Mutating a minibinder against a bacterial nitroreductase

The target was a bacterial nitroreductase: MLKEAMYKRHSRRSYLREKLRDEDAAFLKERIHMYNQKHGLHMKLVCGHPEIFKGFRNSYGMFHNVENFIMMMGNSRDVYMQEKLGYFGERLILEAVERNMGTCWVGGTFAKDALKPYVKEDEKLYCVIAIGYTAHKKTLKEQLISHATRRRGKTVEEMSDITAHSPDWMKNGMEAVQLAPSALFKQPVRFRQEKDRVYAEVAHTDSFEMVDLGIAMLHFEIGAQKGTWTWGNPAVYEKK

The starting design was a 69-residue minibinder: DDEEFLKAFQEYLKENMDEFGISEETYEKIIKSFTDFFENGNDGSEDKGDMDLLFDLFYKFLEKIPIWV

The site centred on a target helix running from Leu140 to Arg152, largely hydrophobic in the middle and basic at its far end. Nearby lay loops carrying Arg13, Tyr60 and Leu184, and a pocket lined by Trp105 and Phe208. All structures and changes in binding here were computed, not measured.

The first variant put serine in place of the binder's Asp2 and Asp52, and glutamine in place of Leu62. The aspartates had paired with the target's Lys141 and Arg151, and the leucine lay against its Ile145. Under these mutations, the predicted interface became much weaker. No reliable binding arrangement emerged, perhaps because two salt bridges and a hydrophobic contact were disturbed together.

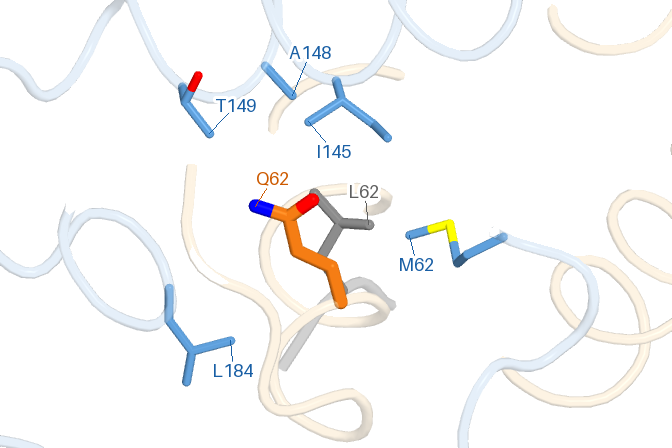
Glutamine in place of Leu62 near the target's Ile145 and Leu184, with the old side chain gray, the new one orange and target residues blue. These views use one predicted model apiece and draw its polar contacts as dashes; the description keeps to bonds found in a majority of the models.

Next came alanine in place of the binder's Phe5, isoleucine in place of Ala8 and tyrosine in place of Pro66. Phe5 had touched the target's Met62, Lys141 and Ile145, Ala8 its Tyr60, while Pro66 grazed Gly107. The prediction was that this variant bound worse. Tyr66 reached the target's Leu184 and Phe208, but Ala5 kept only Lys141, suggesting that the ring had filled useful space.

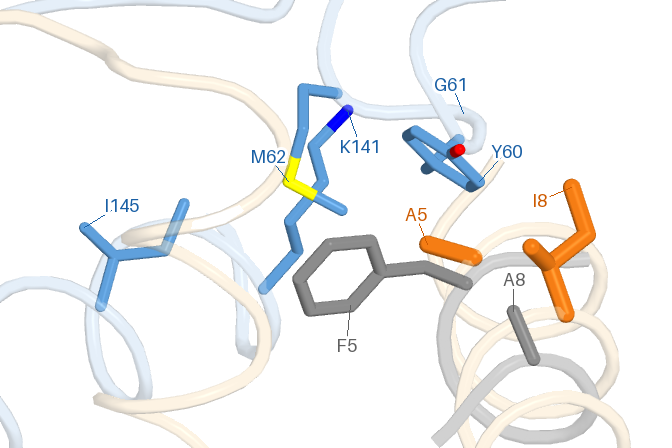
Alanine in place of Phe5 and isoleucine in place of Ala8, near the target's Tyr60, Met62 and Ile145.

Another variant put glycine in place of the binder's Glu4, histidine in place of Phe38, tyrosine in place of Phe58 and phenylalanine in place of Tyr59. The first three had touched the target's Tyr60, Leu140 and the patch around Leu144, respectively; Tyr59 hydrogen-bonded to its Leu184 backbone. As a binder, the variant was predicted to be inferior to the parent sequence, the best design so far. Tyr58 gained a hydrogen bond and Phe59 lost one, while Gly4 nearly let go of Tyr60. No single cause stood out.

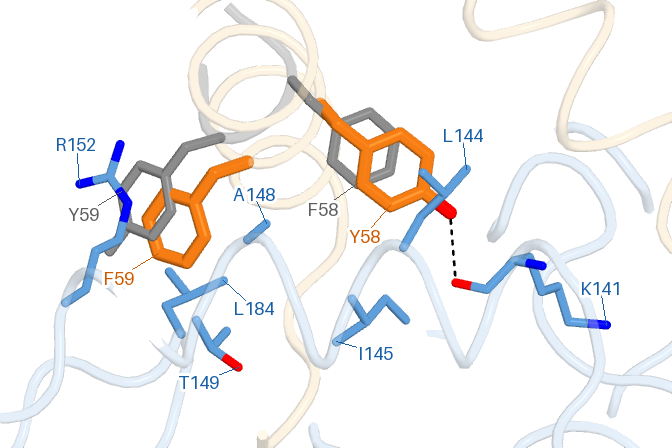
Phenylalanine in place of Tyr59 and tyrosine in place of Phe58, near the target's Leu144, Arg152 and Leu184.

Arginine then went in place of the binder's Glu39, leucine in place of Phe58 and aspartate in place of Val69. Glu39 had skimmed the target's Leu140, Phe58 covered its Leu144, Ile145 and Ala148, and Val69 touched Thr149, Leu184 and Phe185. With these mutations, predicted affinity climbed, and the variant became the parent sequence. Asp69 formed salt bridges with the target's Arg13 and Arg150 and a hydrogen bond with Thr149. An acid between two arginines was a plausible source of the gain, though Leu58, still on Leu144 and Ala148, or Arg39, without a steady contact, could have contributed.

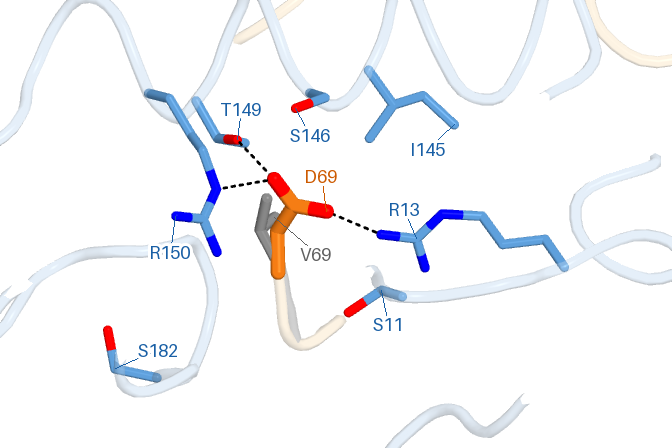
Aspartate in place of Val69, near the target's Arg13, Thr149 and Arg150.

The next variant had methionine in place of the binder's Phe5, glycine in place of Ala8, leucine in place of Phe61 and glutamine in place of Glu63. Phe5 had lain against the target's Met62 and Ile145, Ala8 and Phe61 against its Tyr60, and Glu63 brushed Leu184. Modelling estimated that binding was greatly diminished. The complex could not be placed with confidence; thinning three neighbours of the Tyr60 loop may have removed too much support.

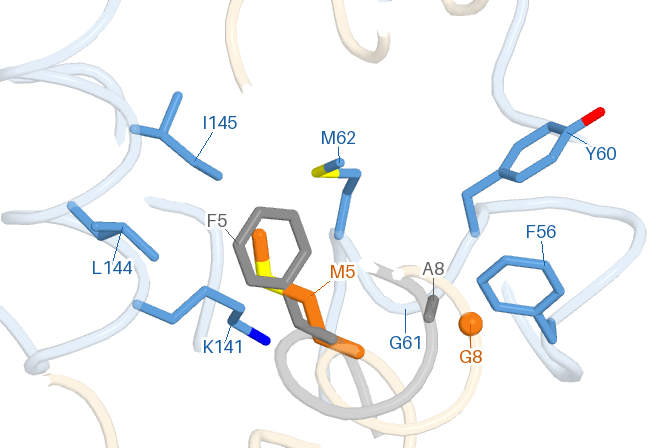
Methionine in place of Phe5 and glycine in place of Ala8, near the target's Tyr60, Met62 and Ile145.

Asparagine in place of the binder's Asp2 came with alanine in place of Glu4, leucine in place of Phe37 and methionine in place of Leu62. The old residues had touched the target's Lys141, Gly61, Leu144 and Ile145, in that order. This variant was expected to rank below the parent sequence. The new methionine reached more of the target, but Asn2 lost the aspartate's hydrogen bonds, and the binder's Phe34 and Leu58 left Leu144. Those losses may have outweighed the gain.

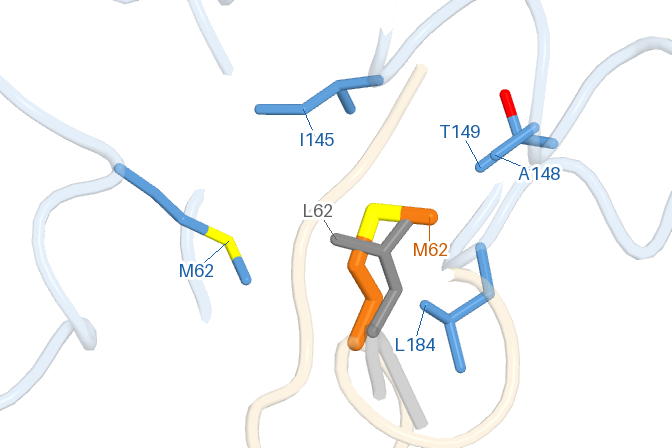
Methionine in place of Leu62, near the target's Met62, Ile145 and Thr149.

Methionine then went in place of the binder's Phe38, tyrosine in place of Met51 and valine in place of Ile67. Phe38 had rested on the target's Leu140, Met51 had no steady partner, and Ile67 touched its Met62 and bonded to the Leu184 backbone. The modelled interface became stronger, and all three mutations were kept. Val67 preserved its contacts, Tyr51 made no lasting ones, and Met38 moved to the target's Lys141. The binder's Phe37 gained Gln143 and His147, so a flexible neighbour may have let that helix settle better.

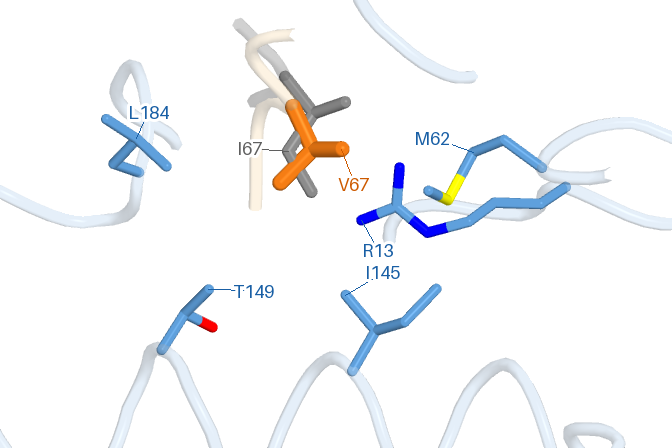
Valine in place of Ile67, near the target's Met62 and Leu184.

Next were leucine in place of the binder's Phe37, alanine in place of Arg39, serine in place of Asn42 and asparagine in place of Asp69. Phe37 had covered the target's Gln143, Leu144 and His147, Arg39 and Asn42 were peripheral, and Asp69 paired with its Arg13 and Arg150. The variant was predicted to bind worse. Leu37 made only faint contact, and Asn69 kept hydrogen bonds but lost both salt bridges, which suggested that the charge mattered.

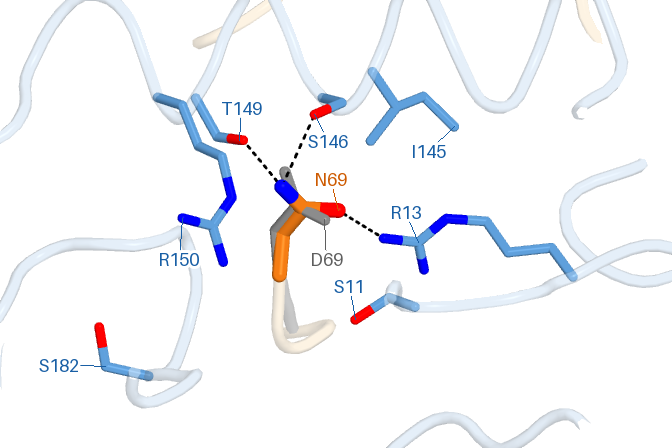
Asparagine in place of Asp69, near the target's Arg13, Ser146 and Arg150.

Another variant combined methionine in place of the binder's Phe5, tryptophan in place of Glu11, proline in place of Arg39 and glutamine in place of Leu62. Phe5 had sat between the target's Met62 and Ile145; the others touched it lightly or not steadily. In the predictions, this binder was far inferior to the parent sequence. The contacts explained little, since Met5 kept the ring's partners and Trp11 gained the target's Tyr60. Proline in a helix, or a polar glutamine against Ile145, may have been costly.

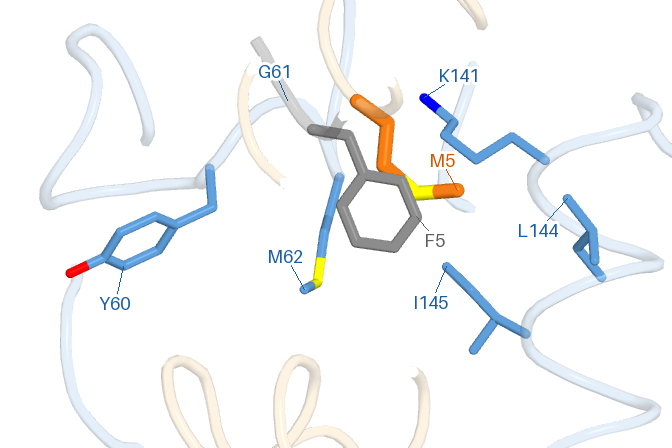
Methionine in place of Phe5, near the target's Met62, Lys141 and Ile145.

Asparagine then went in place of both Asp1 and Phe37 of the binder, histidine in place of Met38 and phenylalanine in place of Tyr59. These had touched, respectively, the target's His64, Leu144, Lys141 and the surface spanning Thr149, Arg152 and Leu184. Predicted affinity was roughly preserved, and the parent sequence stayed. Phe59 kept the same partners, while the other three largely lost contact. Neither the ring at binder position 37 nor the hydroxyl at 59 seemed essential.

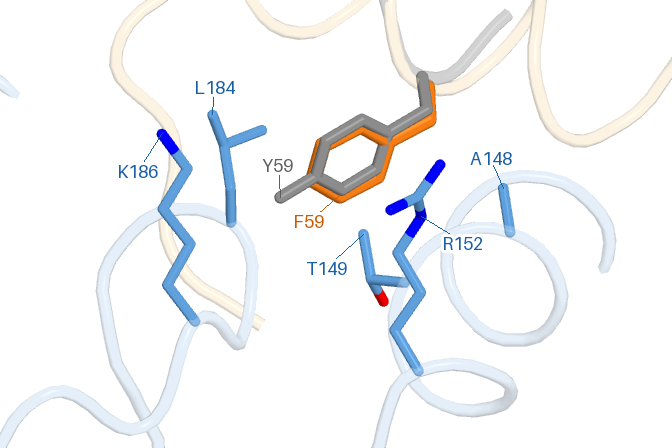
Phenylalanine in place of Tyr59, near the target's Thr149, Arg152 and Leu184.

Phenylalanine in place of the binder's Tyr59 returned with glutamine in place of Glu4 and tryptophan in place of Phe55. Tyr59 sat as before, Glu4 skimmed the target's Tyr60, and Phe55 covered its Leu144, His147, Ala148 and Arg151. Modelling estimated that these mutations diminished binding. Trp55 found no new partners, and the binder's Asp2 lost its salt bridge to Lys141. The bulkier ring may have fitted poorly.

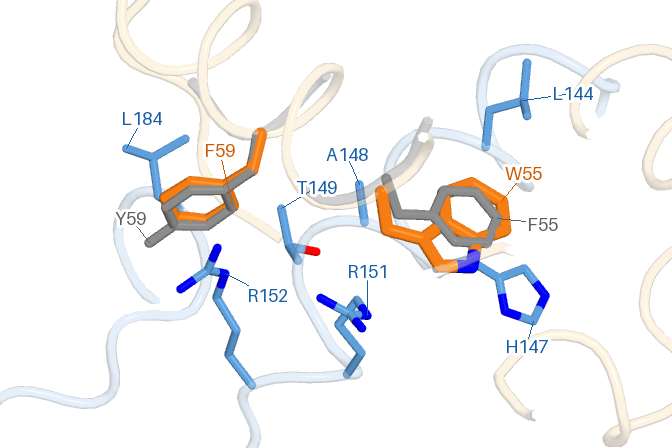
Tryptophan in place of Phe55 and phenylalanine in place of Tyr59, near the target's His147, Arg151 and Arg152.

Next came tryptophan in place of the binder's Phe37, leucine in place of Phe55 and lysine in place of Glu63. Both rings had touched the target's Leu144 and His147, and Glu63 its Leu184. The variant was expected to rank alongside the parent sequence, which was retained. Trp37 bonded to the target's Leu140 backbone. Leu55 gave up Leu144, but the binder's Met38 and Tyr51 moved onto it, perhaps compensating.

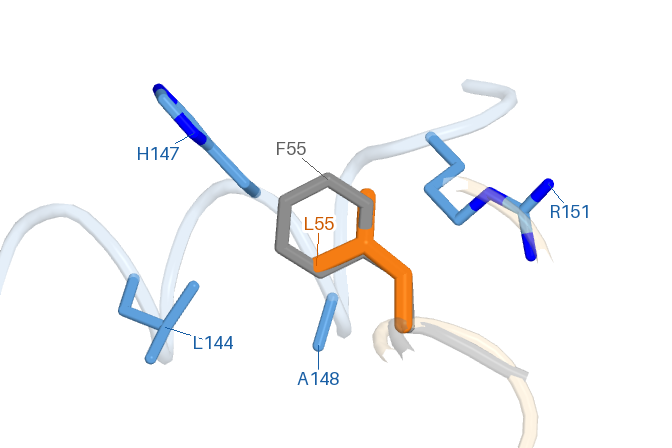
Leucine in place of Phe55, near the target's Leu144, His147 and Arg151.

Leucine in place of the binder's Phe55 was also combined with serine in place of Ala8, threonine in place of Asp43 and glycine in place of Pro66. Phe55 sat as before, Ala8 touched the target's Tyr60, Pro66 its Leu184 and Phe208, and Asp43 nothing steadily. The predicted interface became stronger, making this the parent sequence. Ser8 stayed on Tyr60, the binder's Met38 and Tyr51 again covered Leu144, and Thr43 and Gly66 had no steady partners. The contacts left the gain unexplained, though glycine may have relaxed the tail.

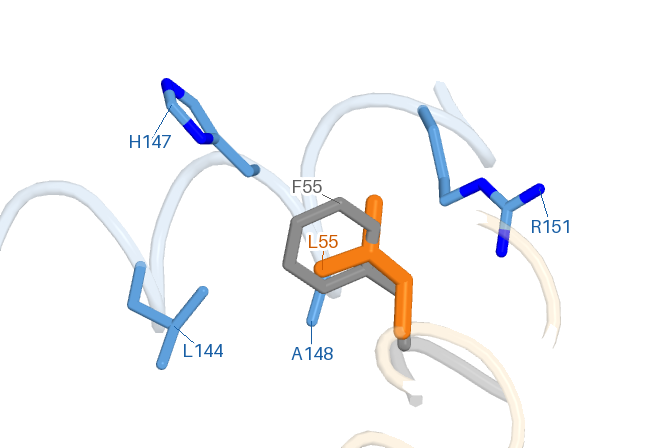
Leucine in place of Phe55, beside the target's His147, Ala148 and Arg151.

Glutamate then went in place of the binder's Asp18, phenylalanine in place of Met38 and lysine in place of Glu63. Asp18 had no steady contact, Met38 touched the target's Lys141 and Leu144, and Glu63 now paired with its Lys186. The variant was predicted to bind worse. Phe38 added the target's Leu140, but Lys63 put a positive charge beside Lys186. Since this lysine had been tolerated earlier, any penalty probably depended on there being a salt bridge to lose.

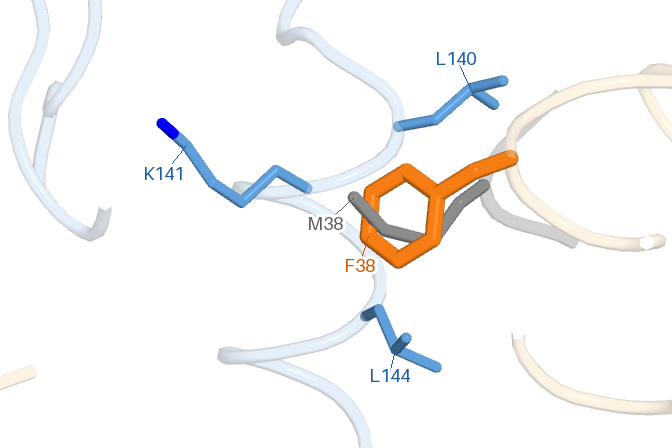
Phenylalanine in place of Met38, near the target's Leu140, Lys141 and Leu144.

Valine in place of both Phe5 and Leu62 of the binder came with lysine in place of Ser8 and leucine in place of Phe37. Phe5 and Leu62 had shared the target's Ile145, Ser8 touched its Tyr60, and Phe37 stretched from Leu140 to His147. As a binder, the variant was predicted to be far inferior to the parent sequence. Val5 lost Ile145 and Leu37 kept only Leu144. Short, branched valines probably both underfilled the interface and suited the helices poorly.

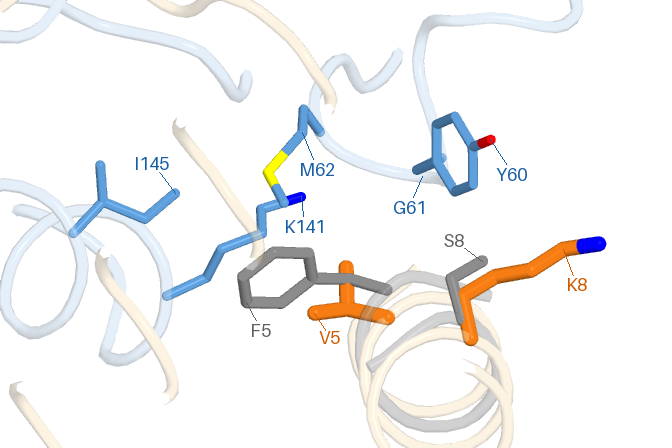
Valine in place of Phe5 and lysine in place of Ser8, near the target's Tyr60, Met62 and Ile145.

The best design, predicted to bind far better than the start, carried Ser8, Met38, Arg39, Thr43, Tyr51, Leu55, Leu58, Gly66, Val67 and Asp69: DDEEFLKSFQEYLKENMDEFGISEETYEKIIKSFTDFMRNGNTGSEDKGDYDLLLDLLYKFLEKIGVWD

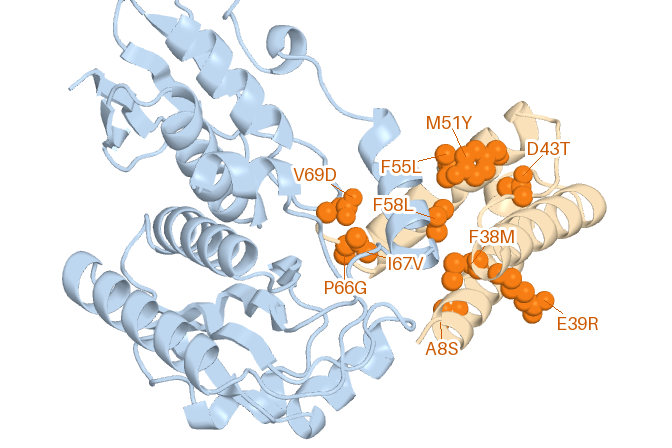
The final complex, with the target pale blue, the binder pale orange and side chains that differ from the start as orange spheres.

Because mutations came in groups, the lessons for single positions remained inferences. The predictions favored binder Phe5 and Leu62 against the target's Ile145, and a small residue at position 8 beside its Tyr60; every variant replacing Phe5 or Leu62 fared worse. Along the target's Leu144 and Ala148, they favored moderate hydrophobic side chains such as Met38, Leu55 and Leu58, with an aromatic at 59 beside Arg152. The binder's Trp68 filled the Trp105 pocket but was never varied.

Around this core, the predictions favored acids facing the target's bases: Asp2 at Lys141, Asp52 and Asp56 at Arg151 and Arg152, Glu63 at Lys186, and Asp69 between Arg13 and Arg150. They argued against neutralizing Asp69, enlarging position 55 to tryptophan, or placing a polar side chain at 62.